Fitting a minibinder to a charged, uneven patch on a bacterial tyrosine phosphatase

How do you grip a protein surface that is mostly charged and polar, with only a few greasy side chains to hold? That was the problem posed by this site on a tyrosine-protein phosphatase from Lactobacillaceae. A binder has to answer the charges without wasting the small hydrophobic footholds between them. The structures and outcomes below are all computed, not measured: each effect was inferred by comparing how a structure prediction model rated the interfaces. Whether any of these designs really binds is unknown.

Target sequence: MTASRFIPIQNAINLRTLSGYQTTDGLIIKPNKLLRSGMLSHLSQDDAEVLATQYGLSVVIDLRMDEEIRRDPDTLPQAANYYQLPVLPFSDHANFSQRLKRRFTRPENPSVRMYRKMLTDSHAKAAYREMFDILLNNTSEGQAVLIHCSAGKDRTGVGLMLVEGALGLSNETIRADYLLSNDPLAGLNTSAHQGNRSDHHTQIESIGQQPATHENVHTIFNLIQKDYSSWQEYLTTELRLTETDMSELRHIYLTNPSQKRSPALGNPGAADYASIRRYDAYLSEIPSYAKVMAN

Starting minibinder, 89 residues: MLSRRERSLRRAIRRALREHGVPLGAVFIAYRLPRIVRLEAYADPDDPDSDVLHFRLRRNGDRFRYDLTYRTPAEDFDESRYGRYRFRD

Backbone model:
Amino acid sequence: MTASRFIPIQNAINLRTLSGYQTTDGLIIKPNKLLRSGMLSHLSQDDAEVLATQYGLSVVIDLRMDEEIRRDPDTLPQAANYYQLPVLPFSDHANFSQRLKRRFTRPENPSVRMYRKMLTDSHAKAAYREMFDILLNNTSEGQAVLIHCSAGKDRTGVGLMLVEGALGLSNETIRADYLLSNDPLAGLNTSAHQGNRSDHHTQIESIGQQPATHENVHTIFNLIQKDYSSWQEYLTTELRLTETDMSELRHIYLTNPSQKRSPALGNPGAADYASIRRYDAYLSEIPSYAKVMAN
Amino acid sequence: MLSRRERSLRRAIRRALREHGVPLGAVFIAYRLPRIVRLEAYADPDDPDSDVLHFRLRRNGDRFRYDLTYRTPAEDFDESRYGRYRFRD
């Protein structure tokens, strides 16, 4: 049980730790520093306090819009600091040149368009920029930031790709973390039927009910590679992170493996480090995952 | 009576504006964290079409200093979404 990234909290949605993910230069993400999830609305107060006492949860970044929060407010540890950073709605509108270009190209998949806009839209970028300032503000050992949206997959997924890129994780590891939202332990509705109701769904709700896809993560990687050449170039150009900021983030969130080794069961650091190595090996043997990693 | 931290914040804002030729009084707080404050000001407070200067202030101990500044066009700024910062002694 302790070898999994998923935190075993009843009624949690896609709740997991980033602890122990390895950077390309051999450092690991510290225990009790970075968490991700879907909404915390269904937690009991006692389980929310477990996140604070056992996983260091002290900061919550909620990427949802006001209406989503009003409908499903989080259950939070009493001592946690809460920040709402809505990624949506998108604020930028197509200009004349862009509208003319669209008349002569195929329509883009709505999910792919949403993922691209999360990196290009001014409103979305402002939310992710503030996310990084909150991360930089969180310097204390054992104090974790949890980043979430409704399902913990799309807005959260892009947010964590940005954080992981800033910390220096490989695209292979970033993709694997994103695709963990499809794991049954995430507890997301992945039914092929998706729309067993004919209700009016917003496009955001419809996309949120879909699985995490290789096409969505590939869209992000293509944008970074083709338009910016690196995560660091995107982060400095679009999110205004400095080289000092990225160095400071690495200092706050990364450690040496030998400094944090603890093989005992129930120790998030030790279990997470071991599970990362096994999980990466497992993912590399999945044909579809190995094919994407080769790209 | 202002705390040491608040006095340092006020001094850092005044310095940022002075060094960029911006008069006192027209400053908007984008957000305020314990160790990081972001603020915005029109380059010309009398011209709402002037560029908007952005400053990030970082705290070390009780002292704030700005460590990032940049400029954006006014059309992307909606001052009604932010609280004004007033320089009261």

On the target, acidic E130, D133, D245 and E248 sit near basic R129 and R240, with I134 and L136 adding hydrophobic surface. The starting binder met the acids with arginines R38, R56 and R58, and placed L33 and I36 near the greasier parts. Each mutant below was built on the best design so far, beginning with this one.

1. The first mutant carried R58T. The mutation seemed, in the model, to diminish affinity greatly, so the starting design stayed in place. R58, on the binder's third strand, had formed salt bridges with target D245 and E248. The mutant gave no reliable pose, so its new contacts can't be read. Threonine is uncharged, and losing the charge pairing probably hurt.

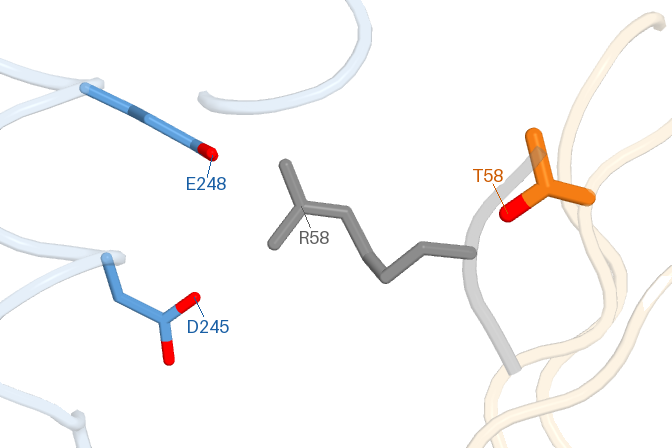
R58T in close-up, with the old side chain in gray, the new one in orange and target residues D245 and E248 in blue. Dashes in these pictures mark polar contacts in a single prediction; some don't hold up in repeat predictions, and the text doesn't count them.

2. The next mutant combined R38E and Y70F. Against the best design so far, still the starting one, it was predicted to lose heavily on affinity. R38 had packed on target R129 and paired with D133, while Y70 had packed on R240. No trustworthy pose came back. Glutamate would put a negative charge near D133, a likely source of repulsion, but the double mutant can't show how much Y70F contributed.

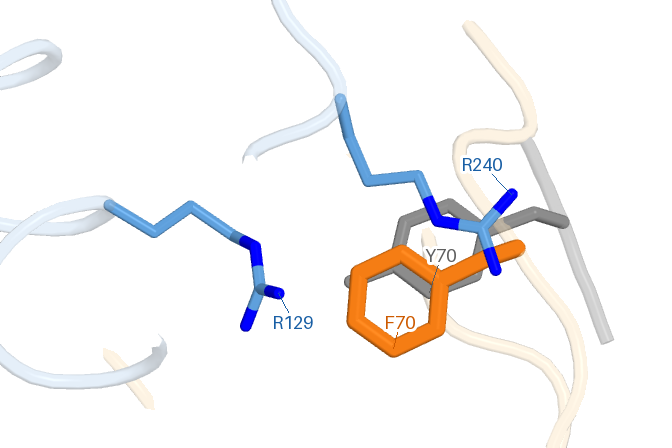
Y70F laid onto the earlier design's pose, beside target residues R129 and R240.

3. Then came L33Y alone. Once it was made, the binder was predicted to grip the target far more loosely than the best design so far did, and it was set aside. L33 lies in a loop, where it packed against target Y83, D133, I134 and N137. The model could not settle on a placement for the mutant. Tyrosine is bulkier and more polar than leucine, so it may simply not have fitted there.

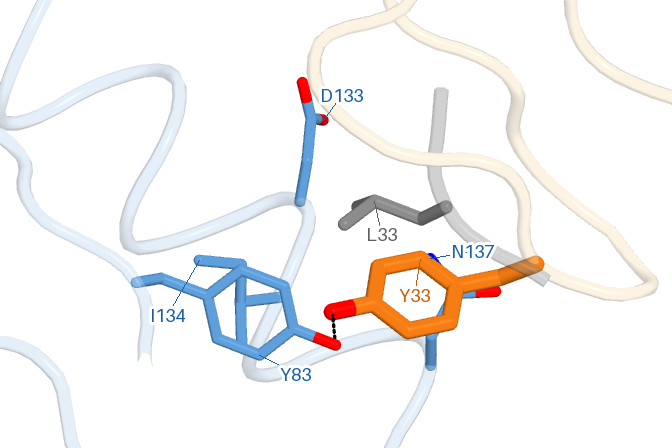
L33Y among target residues Y83, D133, I134 and N137.

4. The fourth mutant carried L68S. This mutation seemed to enhance predicted affinity, and it was carried forward. L68, on the fourth strand, had made only glancing contact with target R240 and T242, and S68 made no lasting contact at all. The gains appeared elsewhere: binder Y70 now hydrogen-bonded to and packed on R129, and R35 packed on T139. Little was lost with the leucine, though the contacts don't explain why serine should bring those gains.

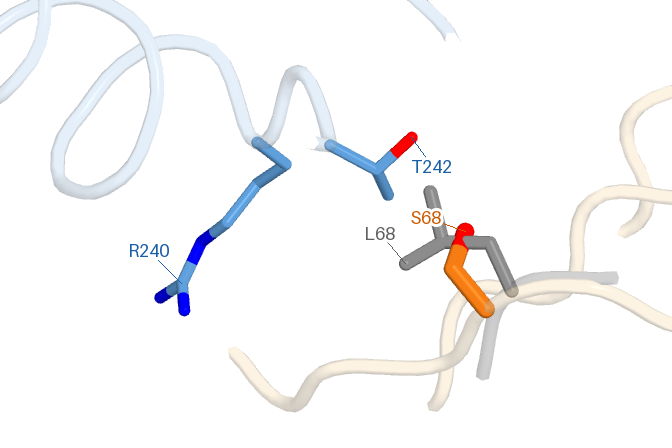
L68S near target residues R240 and T242.

5. Y31L and Y70Q were made together on that improved design. Against it, the double mutant was predicted to lose on affinity by a wide margin, and neither mutation was kept. Y31, on the first strand, had packed on target E130 and D133 and hydrogen-bonded to D133. Y70 had been touching both R129 and R240. With no dependable pose, the damage can't be divided, but leucine's side chain cannot hydrogen-bond to D133, and glutamine lacks tyrosine's aromatic ring.

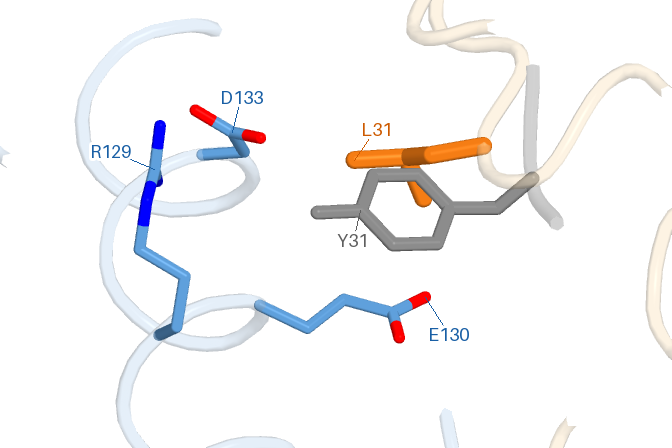
Y31L with target residues R129, E130 and D133.

6. P34D and E40M came next. Once both were made, the binder was predicted to grip the target more tightly than the best design so far did, and both were carried forward. P34 had only grazed target N137, whereas the backbone of D34 hydrogen-bonded to it. Proline's backbone is poorer at hydrogen bonding, which may be part of the reason. Residue 40 had no steady contact before or after. T69's backbone gained a hydrogen bond to R240, while D76 lost its contact with S122 and R81 lost its contacts with H123. The credit stays shared.

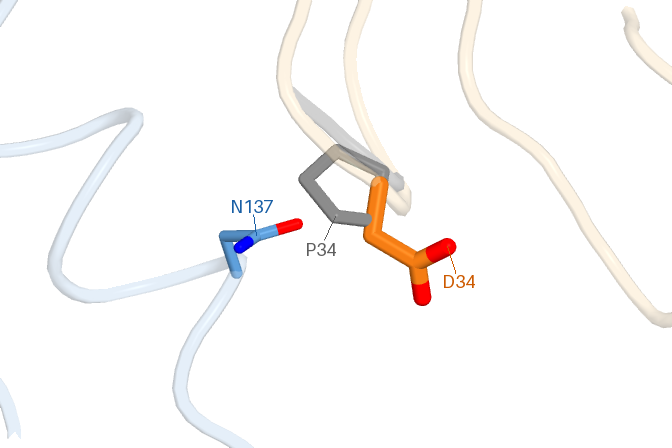
P34D beside target residue N137.

7. The seventh mutant paired L33I with R56Y. Together they seemed to diminish predicted affinity severely, and the best design so far was unchanged. L33 still packed on target Y83, D133, I134 and N137 in that design, and R56, on the third strand, formed salt bridges with D133 and D245. The mutant had no dependable pose. Tyrosine cannot replace arginine's positive charge, a plausible cause of harm, but the effect of isoleucine at 33 remains unseparated.

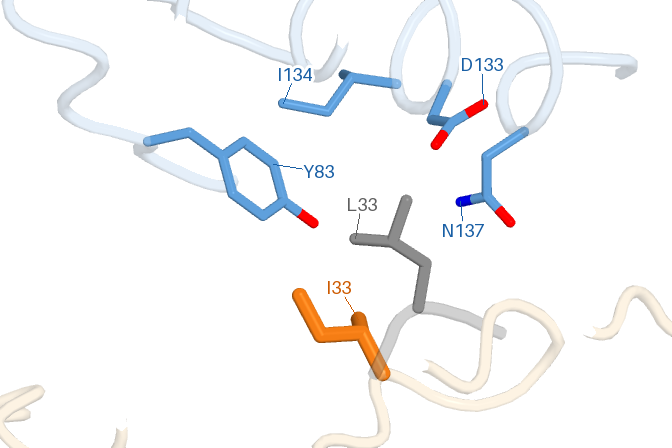
L33I laid onto the earlier design's pose, with target residues Y83, D133, I134 and N137.

8. Next, A26R was combined with R58T. Against the best design so far, the pair was predicted to lose on affinity, and it was not kept. R26 touched nothing steadily, just like the alanine before it. T58 made no lasting contact where R58 had paired with target D245 and E248. R38 did gain packing on R129. The missing charge at 58 again looks like the likelier cost, although A26R can't be cleared.

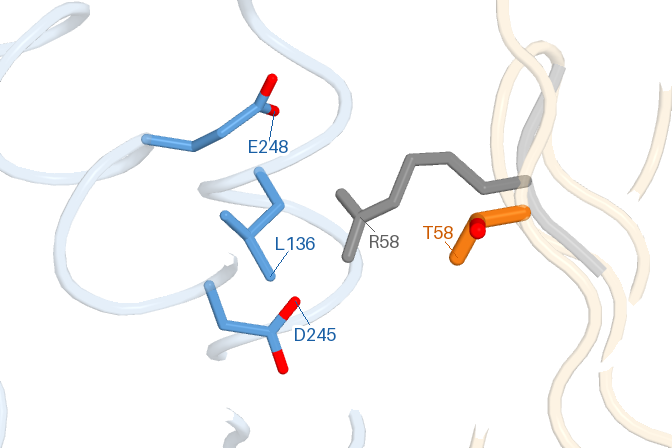
R58T near target residues L136, D245 and E248.

9. R35Q and R58Y followed. Once they were made, the binder was predicted to grip the target much more loosely than the best design so far did, so both were dropped. R35 is a busy loop residue: its side chain hydrogen-bonded to the backbone of target L136 and paired with E248, its own backbone hydrogen-bonded to N137, and it packed on N137 and T139. R58 paired with D245 and E248. Both replacements are neutral, so the acids probably lost their partners, but no reliable pose shows what replaced them.

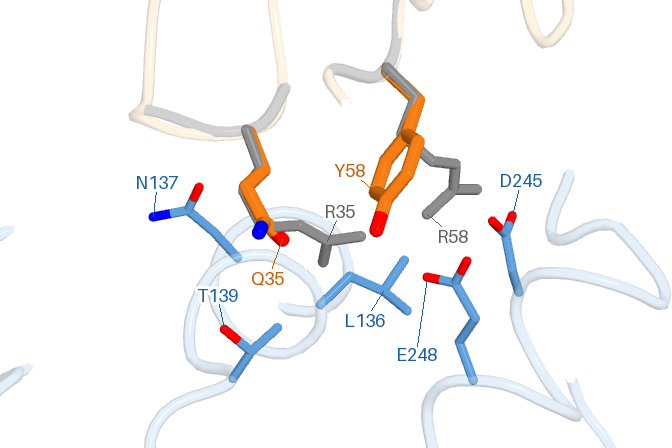
R35Q and R58Y laid onto the earlier design's pose, with target residues L136, N137, T139, D245 and E248.

10. The tenth mutant carried I36F and Y66F. The pair seemed to enhance predicted affinity, and both mutations were carried forward. I36, on the second strand, had packed on target D133 and L136; F36 kept only L136. Residue 66 had no steady contact either way. D76 packed on S122 again, while T69's backbone lost its hydrogen bond to R240. Phenylalanine's larger hydrophobic surface may suit L136, but Y66F could also have helped.

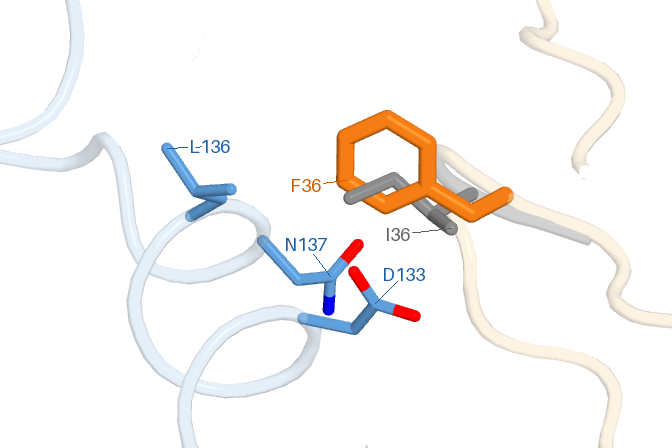
I36F with target residues D133, L136 and N137.

11. R58F and Y70N were tried on this newer design. Against it, the double mutant was predicted to lose badly on affinity, and it was rejected. R58 now paired with target E248 alone, while Y70 hydrogen-bonded to R129 and packed on R129 and R240. The mutant's pose could not be trusted. Phenylalanine offers E248 no charge, and asparagine is smaller than tyrosine and not aromatic; either change could have done the harm.

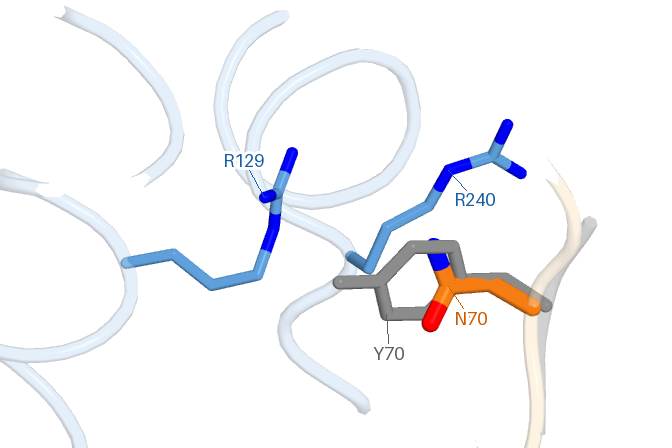
Y70N laid onto the earlier design's pose, beside target residues R129 and R240.

12. R35E was then joined with R58Y. Once both were made, the binder was predicted to grip the target far more loosely than the best design so far did, and that design stood. R35 and R58 had both paired with target E248, and R35 also held L136, N137 and T139. No clear pose emerged. A glutamate at 35 would bring negative charge towards E248, so repulsion is a reasonable guess, with the loss of R58 adding to it.

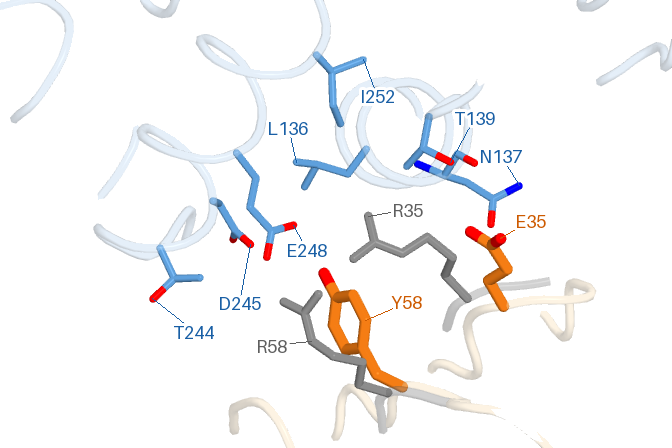
R35E and R58Y laid onto the earlier design's pose, with target residues L136, N137, T139, T244, D245, E248 and I252.

13. F36L was made alone. It seemed to diminish predicted affinity, and F36 was retained. F36 had packed on target L136, whereas L36 packed on D133 instead. R35 also lost its salt bridge with E248, though R81 gained packing on H123. Leucine is hydrophobic too, but smaller and not aromatic, which may explain the weaker fit against L136.

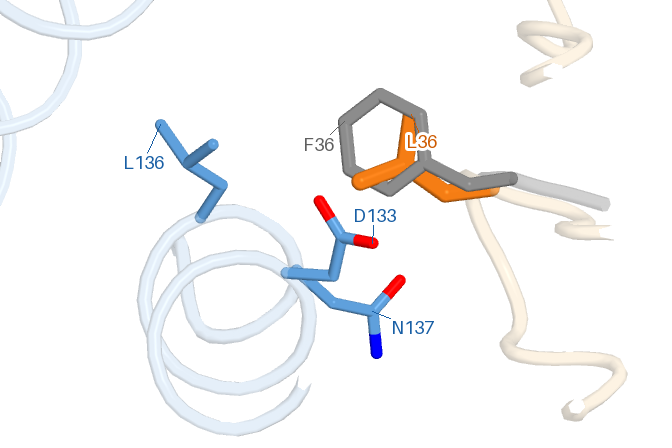
F36L with target residues D133, L136 and N137.

14. Y31N and F36M came as a pair. Against the best design so far, they were predicted to tie on affinity, and they were not carried forward. N31 gave up Y31's packing but hydrogen-bonded to both target E130 and D133. M36 packed on D133, L136 and N137, while R38 packed on R129 and R81 on H123. Asparagine's polarity probably helped offset the lost ring, though either mutation could be masking the other's effect.

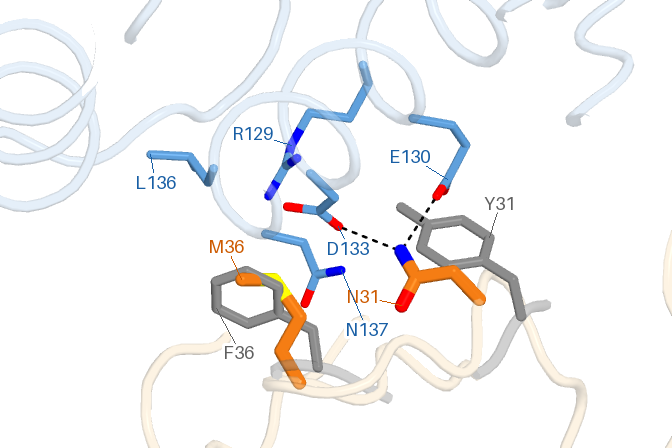
F36M and Y31N with target residues R129, E130, D133, L136 and N137.

15. The last mutant carried F36R and R71M. Once they were made, the binder was predicted to grip the target far more loosely than the best design so far did. F36 had packed on target L136, and R71 had only brushed R240. The model offered no firm pose. A charged arginine is a poor match for hydrophobic L136, which may account for much of the loss, but R71M was not tested separately.

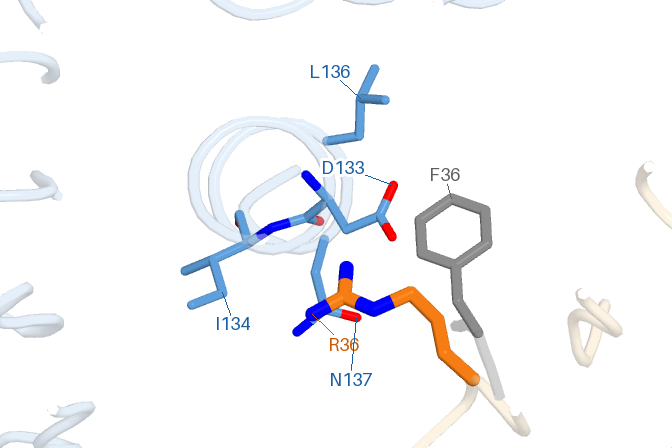
F36R laid onto the earlier design's pose, with target residues D133, I134, L136 and N137.

The best design overall was therefore the one reached at mutant 10, carrying L68S, P34D, E40M, I36F and Y66F. It was predicted to bind far better than the starting design.

Final sequence: MLSRRERSLRRAIRRALREHGVPLGAVFIAYRLDRFVRLMAYADPDDPDSDVLHFRLRRNGDRFRFDSTYRTPAEDFDESRYGRYRFRD

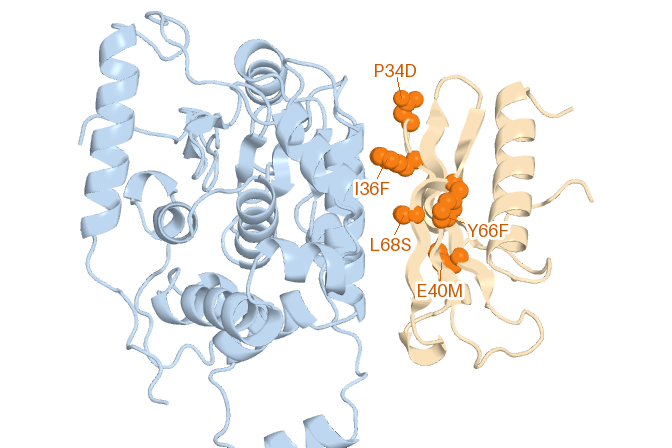
The whole final complex, with the target in pale blue, the binder in pale orange and the side chains that differ from the start as orange spheres.

What does this target want from a binder? Above all, the predictions favor positive charge facing its acids. Arginine at 58 has the firmest support: threonine alone failed there, and every pair that replaced it with threonine, tyrosine or phenylalanine fared worse. Arginines at 35, 38 and 56 also look worth keeping, although each was changed only alongside another residue. Glutamate at 35 or 38 is best avoided, since it would face target acids.

Position 33 favors a compact hydrophobic side chain. Leucine served well and tyrosine did not, while isoleucine was never tested alone. Position 36, near L136, also favors a hydrophobic residue: phenylalanine was preferred to leucine, methionine remains possible, and arginine looks unsuitable.

Tyrosine at 70 seems well matched to R129 and R240, since every pair that changed it did much worse, though none isolates it. Position 31 seems to want a side chain that can hydrogen-bond to D133, which tyrosine and perhaps asparagine can do. Finally, a residue with little contact, like L68, can be a good place to look for improvement, even when the contacts don't show why.